Target, a RusA-like resolvase from Klausavirus (possibly one domain of the full protein): MMLHNPPLIIVAHVPMVDALNANKGGHWGSTSPKVKVLREQGGWLMREKHKGRNVYFERCHINVRVLFPNKDRNRDTMNYYPTSKAHVDGFIDAKLAANDHEGIVIGPHLWPTRELSGIPRIAKFIYTIHHLDSTYE
Starting binder, a nanobody (VHH) of 118 residues: QVQLVESGGGLVQAGGSLRLSCAASGSISSISYMGWYRQAPGKQRDFLAVINSDGDTDYADSVKGRFTISRDNAKNTAYLQMNSLKVEDTAVYYCAAVPADSPSTLYWGQGTQVTVSS

Backbone model:
Amino acid sequence: MMLHNPPLIIVAHVPMVDALNANKGGHWGSTSPKVKVLREQGGWLMREKHKGRNVYFERCHINVRVLFPNKDRNRDTMNYYPTSKAHVDGFIDAKLAANDHEGIVIGPHLWPTRELSGIPRIAKFIYTIHHLDSTYE
Amino acid sequence: QVQLVESGGGLVQAGGSLRLSCAASGSISSISYMGWYRQAPGKQRDFLAVINSDGDTDYADSVKGRFTISRDNAKNTAYLQMNSLKVEDTAVYYCAAVPADSPSTLYWGQGTQVTVSS
């Protein structure tokens, strides 16, 4: 029987001052200093996972939960897609998968949660990366 | 694997100044985020200031204009300049850091006592 590969869990701490928000976009291009910092953070997060074993994915699906530092009713989790995208690009730079083609890396898909980060002014981005079998998807 | 050591705390009269330092050591090449927090007895740990690797900062409203965070990237050290100190600033001050090469972990120092007397 084929072995079931467990999902990979990645946690990133992001100060709210560095989080990219789609409603405040327009000035956050791929060359933005904040995009570069978040992408580099993603690369290091993935390198941490490689340090004990090879974690390369032929295909994957990425879910992300954003744990905000407080219960700000004006925040919409989906607006933080640009932050999560920068992280995922960094994961791919550090060999999560061959590239970010939609048939290889699906997501990130953001899910709201009531859970808070527990750290003032710092959010937690929690990624769950699932293996996808190339023969079925 | 990473240790944070705060220094510069002590006793000071109201209206005075102190400068806190937080030195990061261990198996790290650089720090992506450093911040300062404080906790008075019986209270929750409060945010004061954060600085990222590009020098961007954020401050709690209660300390804006009185406290300034800075960093020396070559020494992996953050500083908190505290001016116009008030008795209500009395607390244990904690440094927090996220290393660039192990960003899944938020490290905390053991704290340094600041006591402001009237």

Everything here, structures and effects on binding alike, is computed from models, and none of it has been tested at the bench. Numbering runs sequentially along each chain, so the nanobody positions are not Kabat or IMGT numbers.

The site on the target is a mixed surface. One helix offers V37, Q41, W44, L45 and E48, a greasy strip with polar and acidic neighbors. Beside it lie strand residues H13 and P15, helix residues V17 and D18, and a loop with I119, P120 and R121. In the starting model, CDR3 of the binder covers the W44 helix: D101 and P103 sit against W44, S104 hydrogen-bonds to E48, and L106 rests on H13 and I119. CDR1 and CDR2 handle the other side, where Y33 and N52 both hydrogen-bond to D18 and D58 forms a salt bridge with R121. Framework residues Y37 and F47 contact P120 and R121. One blemish is binder D56, which sits near target D18 with the same negative charge.

Each design below is compared with the parent sequence, meaning the best one so far.

The first design is Y33N/D58Y/D101K, with one replacement in each CDR. Its predicted affinity is about level with the parent sequence, which therefore stays. N33 keeps the hydrogen bond to target D18 and the contact with P15. Y58 gives up the salt bridge with R121 but still lies against that residue, and K101 stays on W44 as D101 did. Losing the salt bridge may be offset by other changes, such as D56 no longer crowding D18, but with three replacements at once the shares can't be separated.

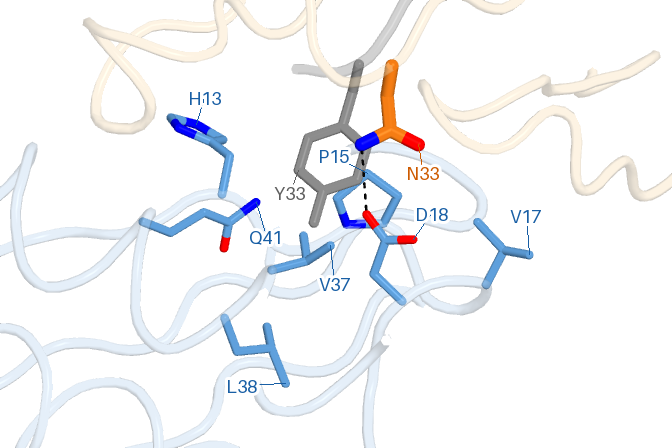
Close-up of Y33N, with the old side chain in gray, the new one in orange and target residues in blue, including P15 and D18. Here and below, any dashes link polar atoms that lie close in one sampled model; the description keeps to bonds found in a majority of the models.

Next comes Y33F/P103I, in CDR1 and CDR3. The calculation favors it, and it becomes the parent sequence. Y33 touched P15 and D18 and hydrogen-bonded to D18; F33 drops that bond and lies on H13, P15 and I122 instead. P103 sat on Q41, W44 and L45, whereas I103 contacts A12, Q41 and L45, and its backbone hydrogen-bonds to H13. S102 also gains a hydrogen bond to E48. A likely reason is that two nonpolar side chains suit the greasy parts of this surface, though the pair was not split here.

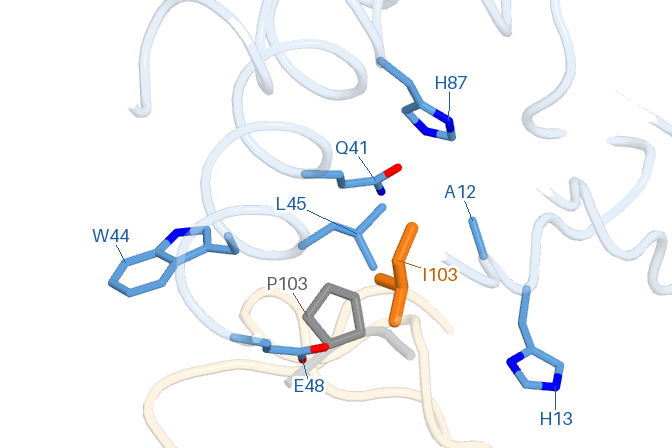
Close-up of P103I, with target residues including H13, Q41, W44 and L45.

Y59D/A100V/S104K puts one replacement in CDR2 and two in CDR3. It is strongly disfavored by the calculation, so the parent sequence is kept. Y59 had a backbone hydrogen bond to R121, and D59 hardly reaches that residue. V100 does gain contact with W44. S104 had been hydrogen-bonding to both H13 and E48, while K104 ends up near target K49. Two positive charges close together probably hurt, but the other replacements may share the blame.

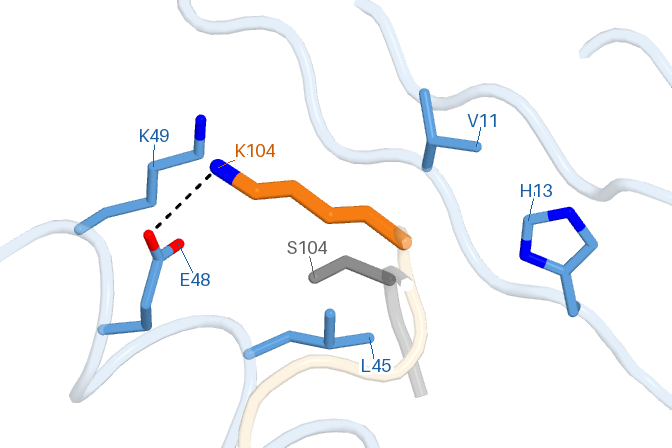
Close-up of S104K, with target residues including H13, E48 and K49.

D101I/L106Y changes two CDR3 positions that touch the target. Predicted affinity is much lower, and the parent sequence stays. D101 had been lying on W44 and L106 on H13 and I119. The model of the new design does not settle on a placement worth trusting, so there are no new contacts to read. Tyrosine is bulkier and more polar than leucine, which may not suit the spot L106 fills, but the model can't say which replacement does the damage.

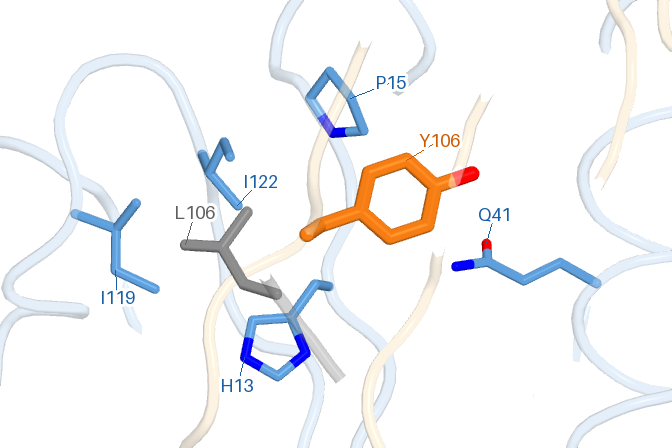
Close-up of L106Y, with target residues including H13, I119 and I122.

With N52D/D58G/S102D, two CDR2 positions and one in CDR3 change together. The calculation disfavors this heavily, and nothing is carried forward. In the parent sequence N52 hydrogen-bonds to D18, D58 pairs with R121, and S102 hydrogen-bonds to E48. The replacements set new acids against two acidic target residues and remove the one that faced an arginine. Charge is the plausible culprit, although the binding pose is too uncertain to show it and the three effects can't be told apart.

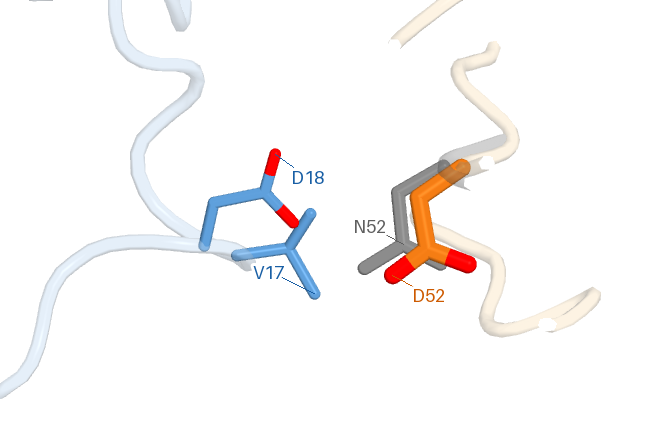
Close-up of N52D, laid onto the earlier design's pose, with target residues V17 and D18.

S104L/T105Y swaps two neighboring polar residues in CDR3. Here too the predicted affinity falls a long way, and the parent sequence remains. S104 was hydrogen-bonding to E48 and, through its backbone, to H13; T105 made only marginal contact with H13. Leucine has no polar side-chain group to offer E48, which is a reasonable suspect. The model gives no dependable view of the new interface, and the part played by Y105 is unknown.

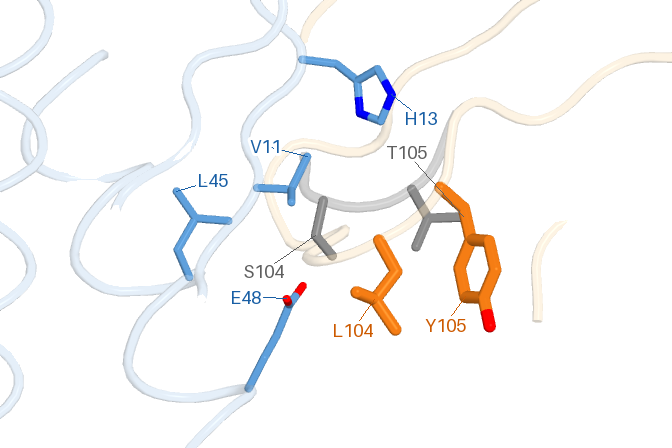
Close-up of S104L/T105Y, laid onto the earlier design's pose, with target residues including H13 and E48.

S102T is a single, conservative replacement in CDR3. Predicted affinity is lower, clearly though not drastically, so the parent sequence holds. Both side chains carry a hydroxyl, but T102 loses the hydrogen bond to E48 and makes little contact with it. The neighbors shift as well: I103 no longer touches A12, and the backbone hydrogen bonds from I103 and S104 to H13 disappear. The extra methyl may be enough to disturb this stretch of the loop.

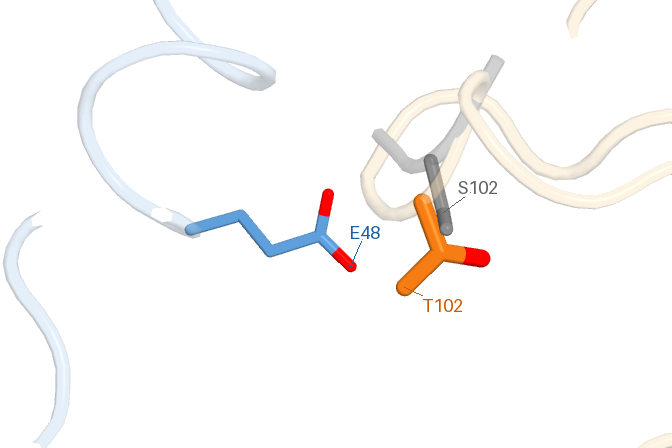
Close-up of S102T, with target residue E48.

D58Y now appears on its own, in CDR2. It is strongly disfavored by the calculation, and D58 is retained. The aspartate forms a salt bridge with R121 that an uncharged tyrosine cannot replace, which probably explains much of the drop. The same replacement was tolerated in the first design, alongside N33 and K101, so its cost seems to depend on the surroundings. No reliable pose comes out for this version.

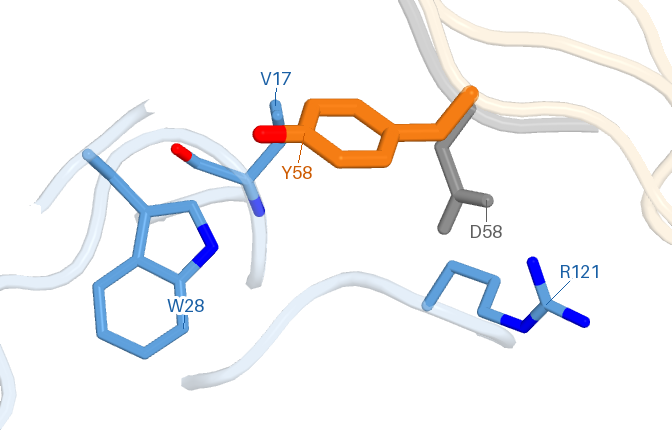
Close-up of D58Y, laid onto the earlier design's pose, with target residues V17, W28 and R121.

F33V is another single replacement, this time in CDR1. Predicted affinity drops sharply, and F33 stays. The phenylalanine had been covering H13, P15 and I122. Valine is also nonpolar but much smaller and not aromatic, so it probably can't cover all three. That remains an inference, because the modeled complex is not well defined.

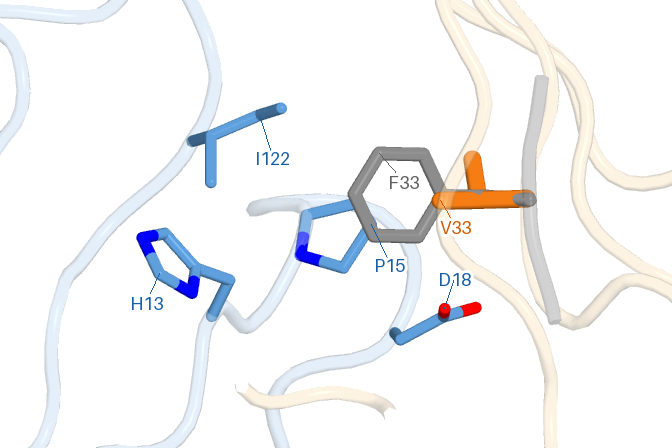
Close-up of F33V, with target residues H13, P15, D18 and I122.

D54N/D101N/I103V combines one CDR2 replacement with two in CDR3. The calculation favors it, and it becomes the new parent sequence. D54 had no steady contact, while N54 lies on V37. N101 stays on W44, as D101 did. V103 contacts Q41, W44 and L45 but gives up the backbone hydrogen bonds to H13 that I103 had. The hydrogen bonds from S102 to E48 and from S104 to H13 go too, and D56 is again close to D18. Removing two negative charges from a binder that faces several acidic residues may help, but no single replacement can claim the gain.

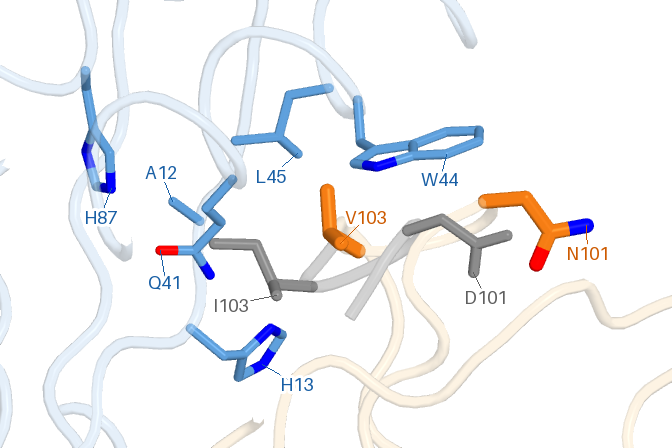
Close-up of D101N/I103V, with target residues including H13, Q41, W44 and L45.

S32T/D58Y tries the tyrosine again, now with a CDR1 change beside it. The result is strongly disfavored, and the parent sequence is unchanged. S32 was only grazing Q41, while D58 was touching V17 and holding its salt bridge with R121. Losing that charge pair is again the likelier cause, though T32 is not cleared, and the model offers no firm pose to check.

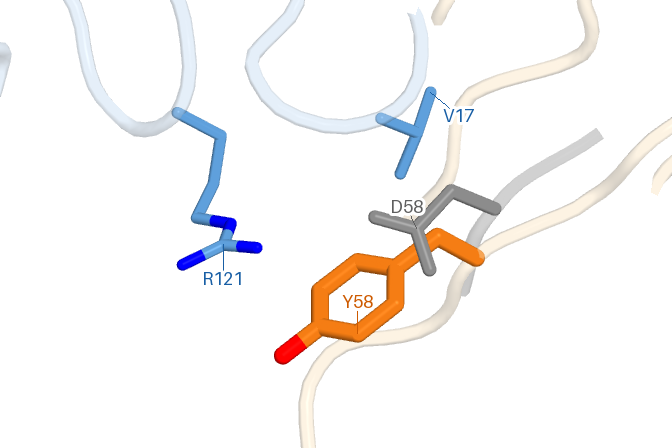
Close-up of D58Y, with target residues V17 and R121.

A100H is a single replacement in CDR3. Predicted affinity is higher, and H100 is carried forward. Both A100 and H100 touch W44, while N101 loses its contact with W44 and V103 its contact with Q41. Counted that way, the contacts don't explain the gain. A larger aromatic ring against a tryptophan is a plausible source, no more than that.

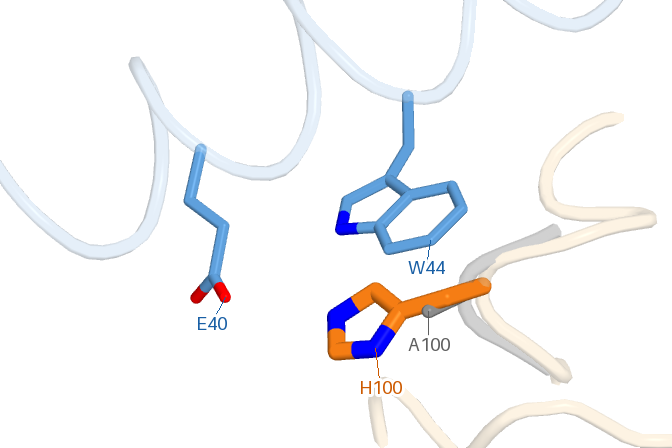
Close-up of A100H, with target residues E40 and W44.

V103I restores isoleucine in CDR3, this time alone. The calculation favors it, and it becomes the parent sequence. V103 was touching W44 and L45; I103 covers Q41, W44, L45 and E48, and its backbone hydrogen-bonds to E48. Backbone hydrogen bonds also appear from N101 to K51 and from S104 to H13. The slightly larger nonpolar side chain seems to fill this spot better.

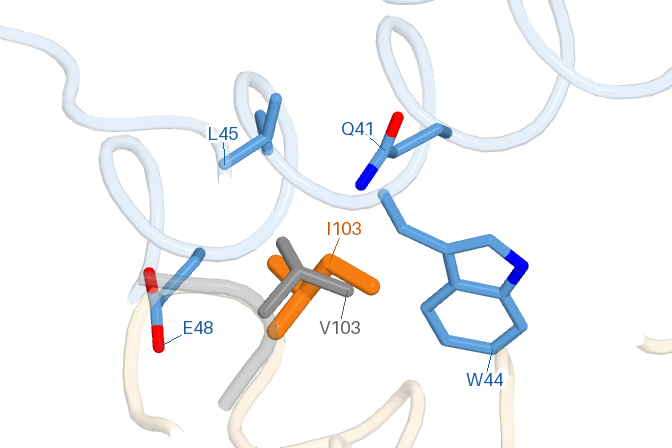
Close-up of V103I, with target residues Q41, W44, L45 and E48.

L106I exchanges one CDR3 residue for another of the same size. Predicted affinity is essentially unchanged, so L106 stays. I106 keeps H13 but loses I119, which the binder's W108 picks up instead. With size and polarity so alike, a near tie is easy to accept.

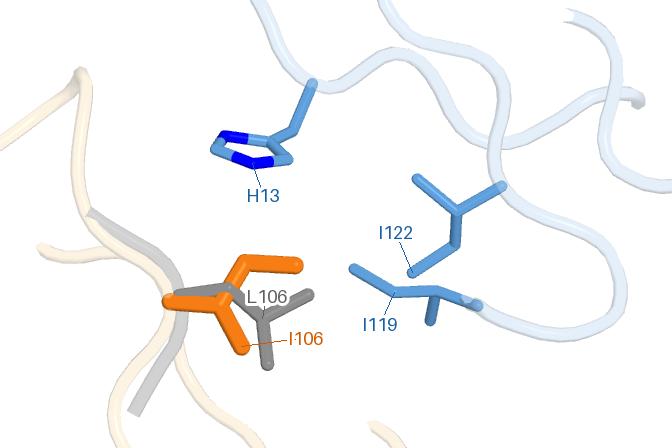
Close-up of L106I, with target residues H13, I119 and I122.

F33N returns to CDR1 with a polar side chain. It is strongly disfavored by the calculation, and F33 is kept. N33 holds P15 and gains a hydrogen bond to D18, but gives up H13 and I122. Elsewhere, N54 leaves V37 and N101 loses its backbone hydrogen bond to K51. One new polar contact apparently doesn't repay the lost nonpolar cover.

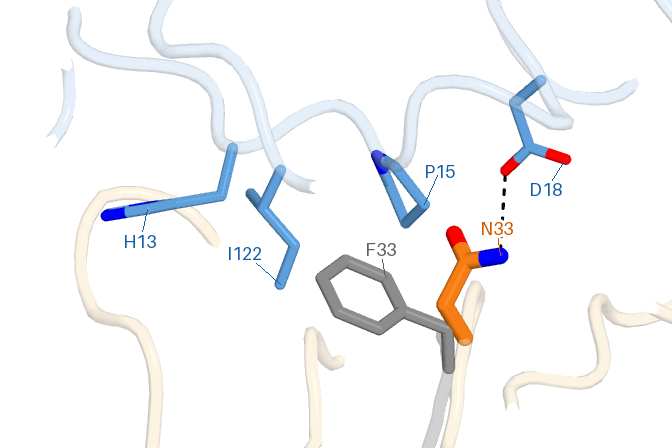
Close-up of F33N, with target residues H13, P15, D18 and I122.

The best sequence overall is therefore the one that came out of V103I, which carries Y33F, D54N, A100H, D101N and P103I relative to the start: QVQLVESGGGLVQAGGSLRLSCAASGSISSISFMGWYRQAPGKQRDFLAVINSNGDTDYADSVKGRFTISRDNAKNTAYLQMNSLKVEDTAVYYCAAVPHNSISTLYWGQGTQVTVSS

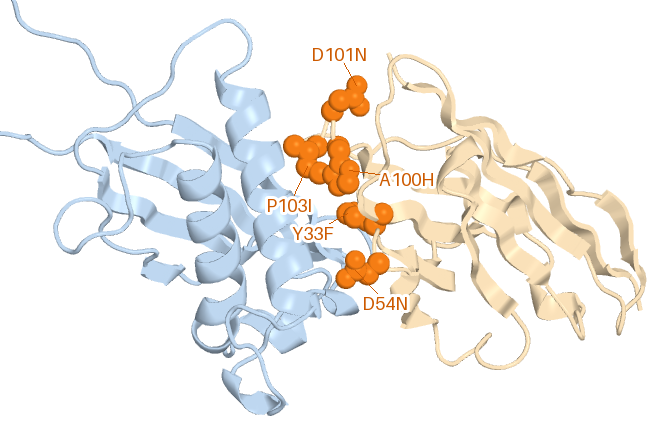
The whole final complex, with the target in pale blue, the binder in pale orange and the side chains that differ from the start as orange spheres.

Its predicted affinity is far higher than that of the starting binder, and its modeled interface is confident.

So what does this target want? At position 33, the predictions favor a large aromatic side chain over H13, P15 and I122. With phenylalanine in place, both valine and asparagine cost a lot, although asparagine was tolerated in the first, mixed design. At 103, they favor a nonpolar side chain against Q41, W44 and L45, with isoleucine ahead of valine in the one direct comparison. At 106, leucine and isoleucine look interchangeable, and tyrosine appears only in a failed pair.

At 100, histidine beats alanine next to W44, for reasons the contacts leave open. At 101 and 54, asparagine sits in the best sequence, but it was never tested alone at either position.

The polar positions need matching charge. D58 opposite R121 is best kept, since tyrosine there fails alone and with S32T, and merely breaks even in the first design. N52 facing D18, and S102 and S104 near E48, look best left as small or neutral polar residues. Even S102T is predicted to cost affinity, while the evidence on 52 and 104 comes only from combined replacements. Avoid adding acids near D18 or E48, or a lysine near K49. D56 still sits close to D18 in the final model, and no design here tests a replacement for it.